Redesigning a minibinder for a Wallemia velvet domain

A binder for this site on the velvet domain-containing protein of Wallemia faced a problem of mixed chemistry. Nonpolar side chains lay among serines, charged groups and loop backbone, so greasy surface had to be covered without stranding polar atoms. All structures and outcomes here were computed predictions, untested by experiment.

Target sequence: MRKLDISINEMLSIEKEPRRYELIILQQPEVSRRSMLNDKERRCVDPPPILQLKIYDRYGRLDDDALRSPYWVVHSSLATHTPLSTPLQQSQILQGLLTSSAHYCTRTEVHDSGSFFHFSDLSFTTTGVYQLKFTLTSVYSLPILLGELPTLAEAISNPIRVYTPKDFPGMAQSTPLAKSLAEQSVLIPIRNENHRIRQ

Starting binder: HKKIILIIILTIIQILLKIVIPFEKITHKKVHKKRKKRKKKKKEEGEEEDEDDDDDGYDPNDPDYKLYKSLHKMKLELFQLYIKLFQ

Modelled complex:
Amino acid sequence: MRKLDISINEMLSIEKEPRRYELIILQQPEVSRRSMLNDKERRCVDPPPILQLKIYDRYGRLDDDALRSPYWVVHSSLATHTPLSTPLQQSQILQGLLTSSAHYCTRTEVHDSGSFFHFSDLSFTTTGVYQLKFTLTSVYSLPILLGELPTLAEAISNPIRVYTPKDFPGMAQSTPLAKSLAEQSVLIPIRNENHRIRQ
Amino acid sequence: HKKIILIIILTIIQILLKIVIPFEKITHKKVHKKRKKRKKKKKEEGEEEDEDDDDDGYDPNDPDYKLYKSLHKMKLELFQLYIKLFQ
């Protein structure tokens, strides 16, 4: 709340303070069913990626006040280009809602608070093995006002296998982490039964 | 010209955040309670066929839920547009 009321001059001051940003993938994406645009049976990447942001001040201390800001944004993109993919084809491969906004939450099992992000609407149009790159930025920072898009932190996912509909192993039940975020009002879909085929 | 467009979009994002954040806080208890009741009702009726739906436990006809979800999606779409303009 307080950062919504900060003037442009105060935004300039915040950008000059040294901070260390850490973006941690707590729930790795694993599989996806190939889904075409407008597919009525579209399936999203499973499990949905969940990330935590940690911010440390110039003394190495966790900056909880900064973590409460609503202005943190994480966006996803393809981390690796295959030698056979054009840039246009790569932009068509990853689809859905590619951004996530900050949710200030706690992790009950470790008594850890922070800003959390999830991607529950990512899909792939082409089979293969891909990695996602997650990039932290702020919609409150001076570089954005000057036409720059700062990269404050990055994280790269484990490989994601994208299957044909025939070969897709099914969707897994939601993890305790996803359920904990849902109980804290995060709009993350919850599945209570495992339908993924184990082999 | 690109800078003017980005400033306008950022201003819209900041206005939208001022609307969404208080609304999210007001609905927190309501959302948690409805998600709990909806899960229990769904189990009792044996309706598990919509695994791929955005089953967040909300009543899809609740006007507060509809507004919150729409504003949240609009916020994320604006962020995505904003980032795309740098590419």
């Amino acid at each position: 709340m307080r950062k919504l009321d900060i003037s442009i001059n105060e935004m300039l001051s915040i950008e000059k303070e040294p901070r260390r940003y850490e973006l941690i993938i707590l729930q790795q994406p694993e599989v996806s069913r190939r889904s075409m645009l407008n597919d009525k049976e579209r399936r999203c990447v499973d499990p949905p990626p969940i990330l935590q942001l940690k911010i440390y001040d110039r003394y190495g201390r966790l900056d909880d006040d900064a973590l409460r800001s609503p202005y943190w944004v994480v966006h996803s993109s393809l981390a690796t280009h295959t030698p056979l993919s054009t840039p246009l084809q790569q932009s068509q491969i990853l689809q859905g809602l590619l951004t996530s906004s900050a949710h200030y939450c706690t992790r009950t099992e470790v008594h850890d608070s922070g800003s959390f992000f999830h991607f529950s609407d990512l899909s792939f149009t082409t089979t293969g093995v891909y990695q996602l790159k997650f990039t932290l930025t702020s919609v409150y920072s001076l570089p954005i006002l000057l036409g720059e898009l700062p990269t404050l932190a990055e994280a790269i996912s484990n490989p994601i296998r994208v299957y044909t509909p025939k070969d897709f192993p099914g969707m897994a039940q939601s993890t305790p982490l996803a359920k904990s975020l849902a109980e804290q009002s995060v709009l993350i879909p919850i599945r209570n039964e495992n339908h993924r085929i184990r082999q | 010209h690109k800078k003017i467009i980005l400033i306008i979009i950022l201003t819209i994002i900041q206005i939208l955040l001022k609307i969404v954040i208080p609304f999210e806080k007001i609905t927190h208890k309501k959302v948690h309670k409805k998600r709990k009741k909806r899960k229990k009702k769904k189990k009792e009726e044996g309706e598990e066929e919509d695994e791929d739906d955005d089953d967040d436990g909300y009543d899809p006809n609740d006007p507060d839920y509809k507004l919150y979800k729409s504003l949240h999606k609009m916020k994320l779409e604006l962020f995505q547009l904003y980032i795309k303009l740098f590419q």

The binder comprised two helices joined by an acidic loop. Each design was made from the best so far, called the baseline, and replacements were carried forward only where stated.

1. When Y58L was applied to the binder, predicted binding stayed flat. Tyr58, in the binder's loop, had rested against target Leu187, whereas leucine found no lasting partner. That aromatic contact appeared dispensable.

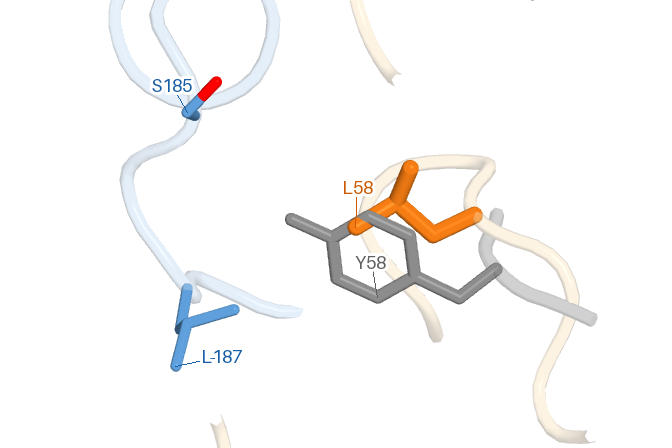
Y58L is shown near target Ser185 and Leu187, with the old side chain gray, the new one orange and target residues blue. The close-ups each come from a single predicted structure, whose polar contacts are dashed; the discussion ignores those that don't recur across predictions.

2. In the H72V variant, the modelled interaction was preserved. Valine on the binder's second helix met target Leu187 as histidine had, suggesting that nonpolar contact sufficed there.

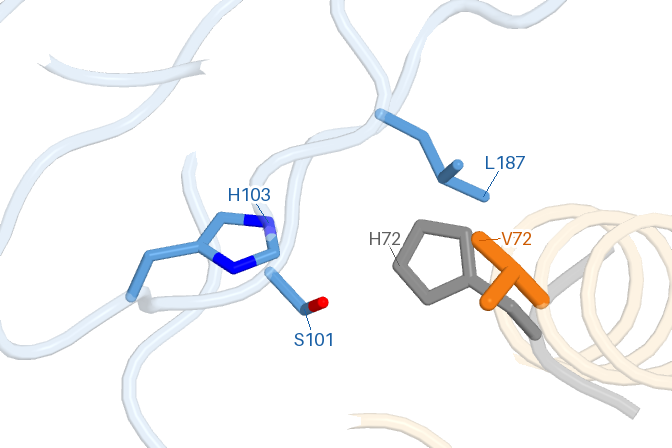
H72V is shown with target Ser101, His103 and Leu187.

3. E77W was predicted to be binding-neutral. Glu77 of the binder's second helix had only grazed target Leu97. Tryptophan lay against that leucine, a reasonable hydrophobic match that nevertheless brought no clear benefit.

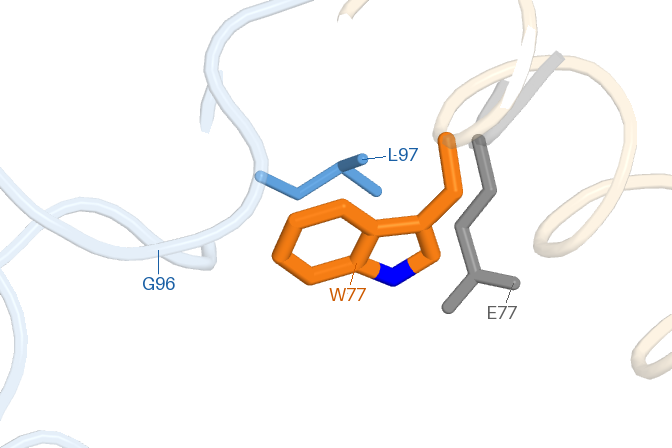
E77W is shown beside target Gly96 and Leu97.

4. The prediction for F86E was unchanged binding. Near the end of the second helix, binder Phe86 had covered target Gly147, Glu148 and Leu149. Glutamate gave up this packing and brought a like charge near Glu148. The pose shifted and binder Phe79 reached target Thr137 and Leu149, perhaps compensating.

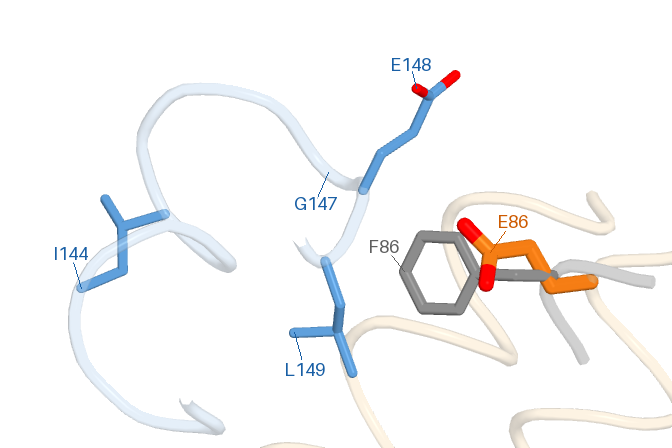
F86E is shown with target Ile144, Gly147, Glu148 and Leu149.

5. Against the baseline, R35Q + F86H likely tied on predicted binding. On the binder's first helix, Gln35 lost arginine's faint contacts around target Glu183. Binder His86 kept a ring against target Glu148 and Leu149 and hydrogen-bonded to the backbone of Gly147 and Leu149, a plausible substitute for purely nonpolar packing.

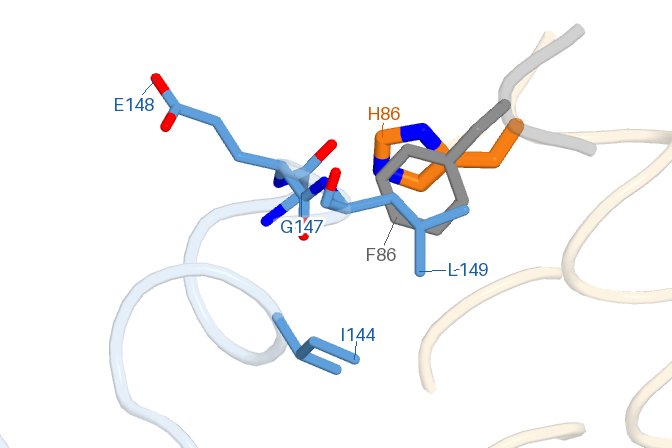
F86H is shown with target Ile144, Gly147, Glu148 and Leu149.

6. With D55F applied, computed binding held level. Binder Asp55 had joined the loop to target Ile190 by a hydrogen bond between backbones. In a shifted pose, phenylalanine instead leaned on target Ala182 and Glu183, apparently exchanging one attachment for another.

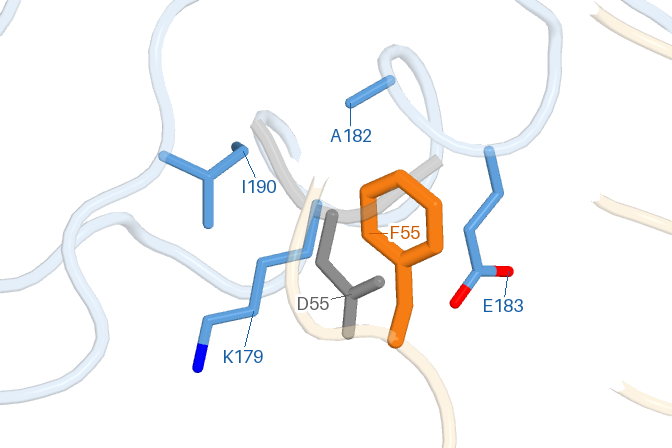
D55F is shown near target Ala182, Glu183 and Ile190, with the old binder laid onto the new pose.

7. In the I21L variant, the predicted interaction was maintained. Both isomers packed from the binder's first helix against target Pro70, which seemed indifferent to where the side chain branched.

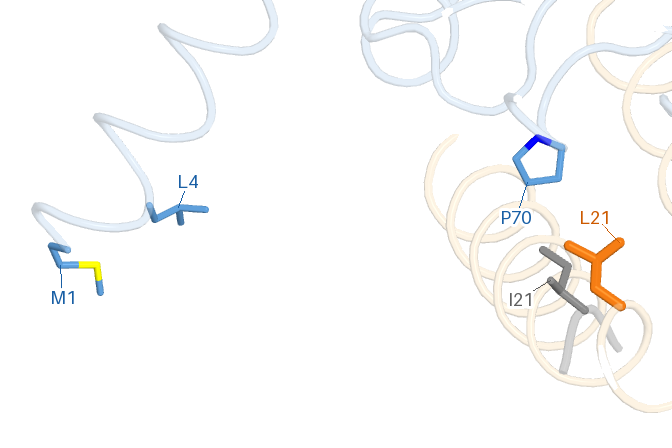
I21L is shown with target Met1, Leu4 and Pro70.

8. D55L was neutral for modelled binding. The binder's loop lost its backbone hydrogen bond to target Ile190, which leucine merely brushed. A new contact between binder Tyr65 and target Leu187 may have offset the loss.

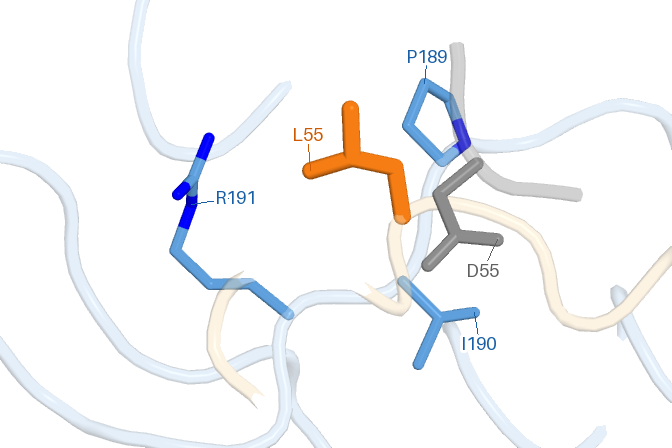
D55L is shown beside target Pro189, Ile190 and Arg191.

9. For D56N, the prediction was stronger binding. Asp56 in the binder's loop had lacked a stable partner, while asparagine lightly touched target Ala182, Ile188 and Ile190. Binder Asp55 also gained a hydrogen bond to target Asn192, although binder Ile21 left target Pro70. Removing a charge may have eased the acidic loop's approach to nonpolar residues. This design became the baseline.

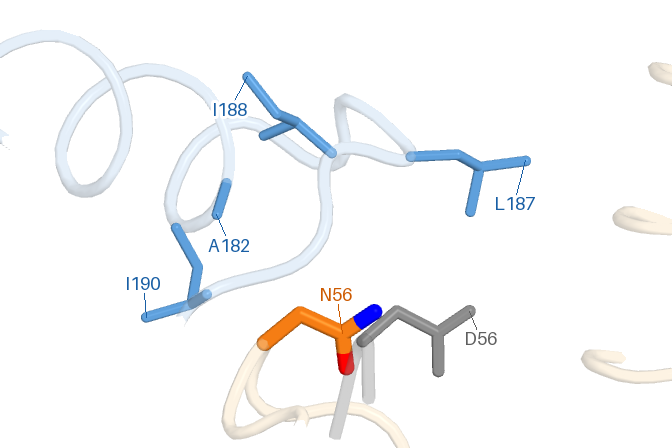
D56N is shown with target Ala182, Leu187, Ile188 and Ile190.

10. Against that baseline, K41S + Y58K likely lost on predicted binding. Position 41 on the binder's first helix had no persistent contact in either form. Binder Tyr58 had been packing against target Leu187 and bonding to the Ser185 backbone, whereas lysine only skimmed Ser185. Binder Asp55 also lost its bonds to target Ile190 and Asn192. A loosened loop was a plausible cause, though neither replacement was tested alone.

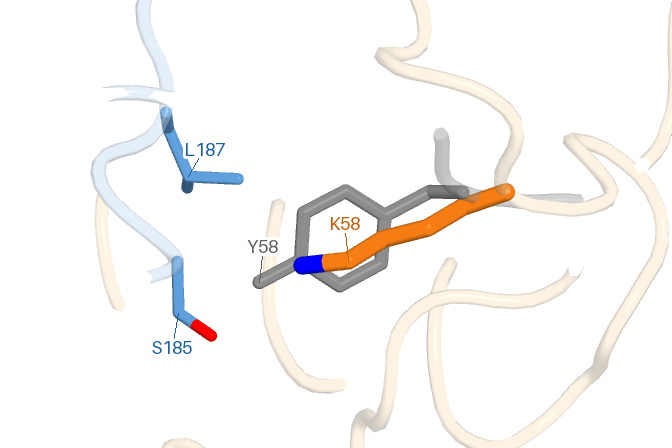
Y58K is shown near target Ser185 and Leu187.

11. When F79M was applied, predicted binding rose. Phe79 on the binder's second helix had contacted target Val73, Thr99, Ser101 and Val139, and methionine retained all but Val139. Added contact therefore could not explain the gain, but a flexible chain may have fitted more easily than a rigid ring. Met79 joined Asn56 in the baseline.

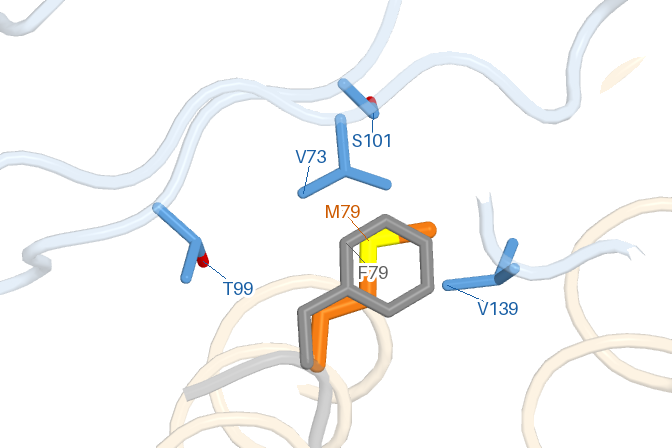
F79M is shown with target Val73, Thr99, Ser101 and Val139.

12. In the I7V variant, the computed interaction was preserved. Shortening this residue on the binder's first helix removed only a glancing contact with target Ile144.

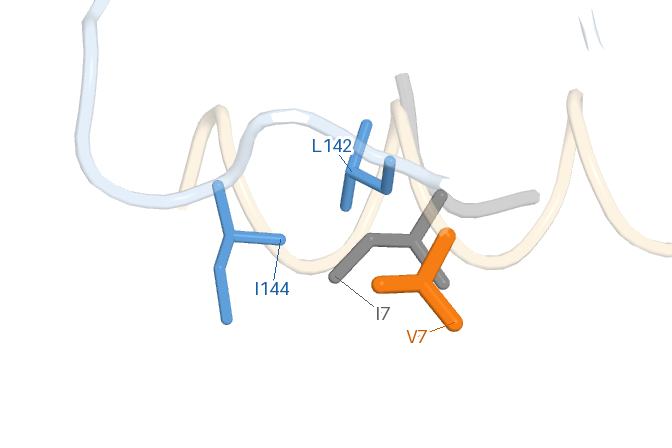
I7V is shown near target Leu142 and Ile144.

13. M79G was predicted to be binding-neutral. Glycine surrendered methionine's packing against target Val73, Thr99 and Ser101, keeping just a trace of contact with Thr99. The pose shifted, and binder Leu10, Gln14 and Leu17 found new partners in target Pro143, Ser141 and Val139. These may have compensated, and methionine's earlier advantage may have owed more to removing the ring than to its own packing.

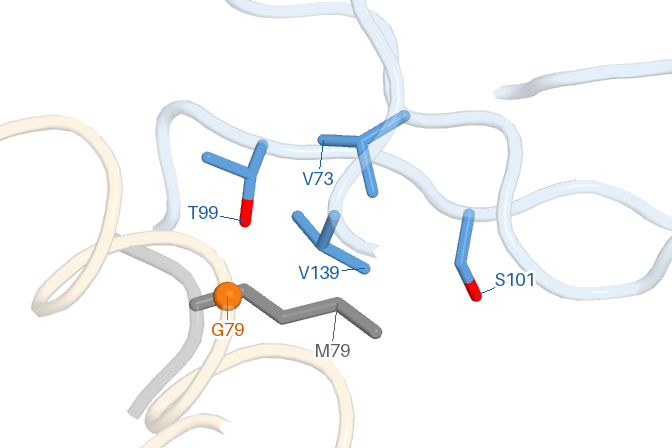
M79G is shown with target Val73, Thr99, Ser101 and Val139.

14. The prediction for E24R + E49D was flat binding. On the binder's first helix, Arg24 settled against target His103 and Ser185, which glutamate had scarcely reached, and bonded to the backbone of target Tyr104 and Gln184. Binder loop position 49 remained unengaged. The cost of desolvating and ordering arginine may have cancelled its new bonds.

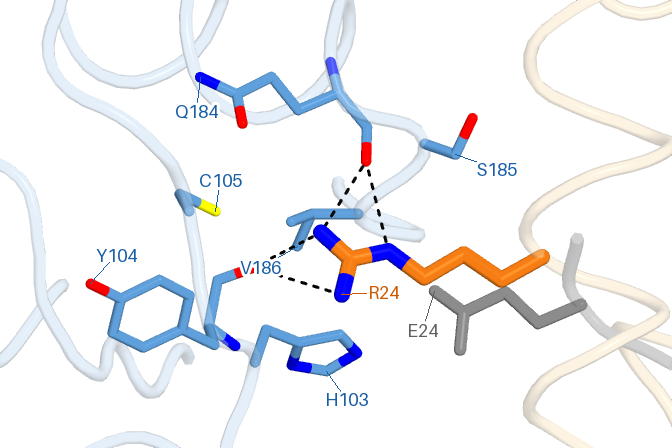
E24R is shown with target His103, Tyr104, Gln184 and Ser185.

15. Against the baseline, M79F + F86L likely lost on modelled binding. Restored binder Phe79 kept target Val73 and Thr99, left Ser101, and reached Thr137, Val139 and Ile144. Binder Leu86 retained target Leu149 but exchanged Glu148 for Gly147. The loss agreed with the earlier preference for methionine over phenylalanine, although F86L could also have contributed.

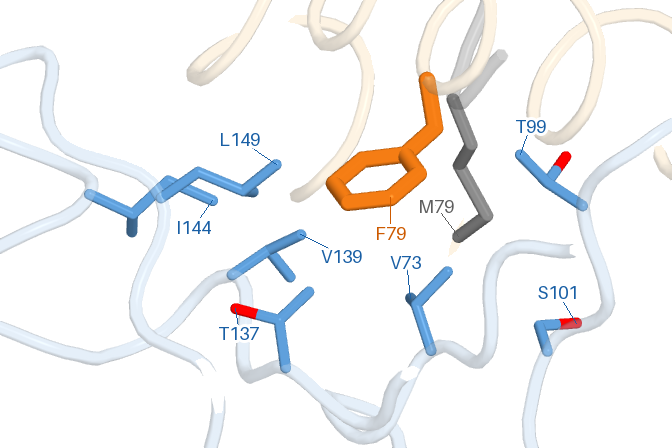
M79F is shown with target Val73, Thr99, Ser101, Thr137, Val139 and Ile144.

16. With E51D applied, expected binding stayed flat. The shorter binder loop residue kept a backbone hydrogen bond with target Arg191 but lost a salt bridge to Arg43 and contact with His195. Salt bridges from flexible loops often contribute little, which may have been true here.

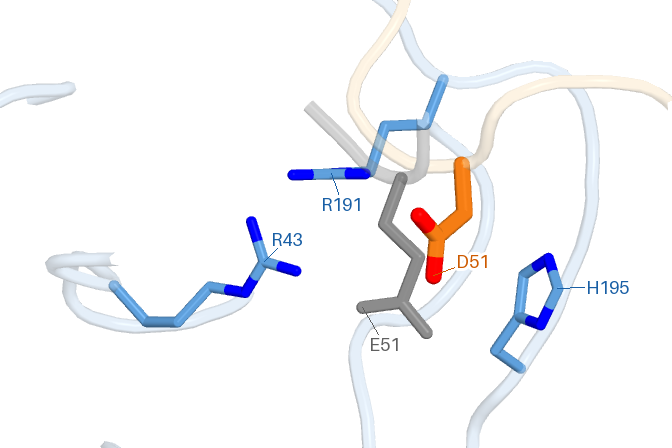
E51D is shown with target Arg43, Arg191 and His195.

17. In the R35Q + Y58Q variant, the predicted interaction was strengthened. Binder Arg35 had been unengaged, but Gln35 hydrogen-bonded to the backbone of target Ala182 and Ser185 and to the serine itself, while resting against Glu183. Binder Gln58 also bonded to Ser185, which tyrosine by then only grazed. The pose shifted, bringing the first helix against target Val139, Ser141 and Pro143. Neutral amides can both donate and accept hydrogen bonds, which probably suited the patch around Ser185. Neither replacement could be credited alone, and both were kept.

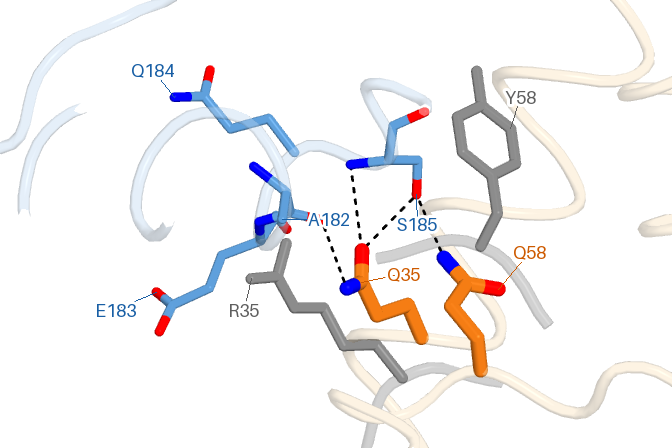
R35Q + Y58Q is shown with target Ala182, Glu183, Gln184 and Ser185, with the old binder laid onto the new pose.

The best design overall carried R35Q + D56N + Y58Q + F79M. It was predicted to bind far better than the starting binder, with a confidently modelled interface.

Final sequence: HKKIILIIILTIIQILLKIVIPFEKITHKKVHKKQKKRKKKKKEEGEEEDEDDDDNGQDPNDPDYKLYKSLHKMKLELMQLYIKLFQ

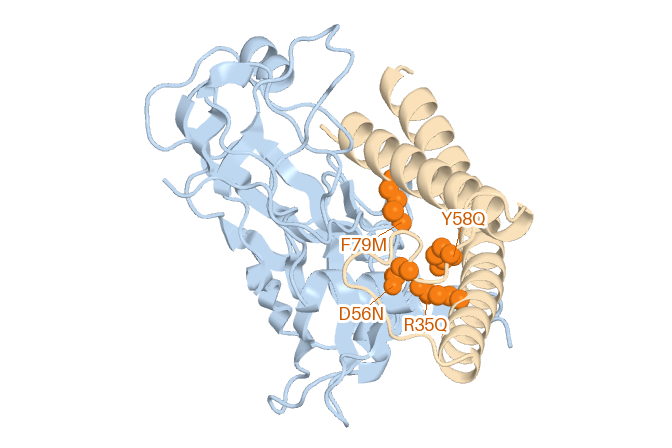
The final complex is shown with the target pale blue, the binder pale orange and side chains that differ from the start as orange spheres.

The predictions favored a binder with nonpolar packing bordered by hydrogen bonds. On its second helix, Leu76, Met79, Ile83 and Phe86 covered a target surface including Leu97, Val73 and Leu149, while binder Tyr65, Tyr68 and His72 gathered around target Leu187. On its first helix, Leu10, Leu17 and Ile21 met target Pro143, Val139 and Pro70, and binder Gln14 bonded to the target backbone from Val139 to Ser141. Many of these positions were never varied, so their roles rested on modelled contacts alone.

The clearest predicted preferences were methionine over phenylalanine at binder position 79, asparagine over aspartate at 56, and glutamines together at 35 and 58, facing target Ala182 to Ser185. Binder positions 7, 21, 51, 55, 72, 77 and 86 tolerated the single replacements tried. The combinations to avoid were K41S + Y58K and M79F + F86L, and extra contacts from large side chains at 24 or 77 offered no predicted advantage.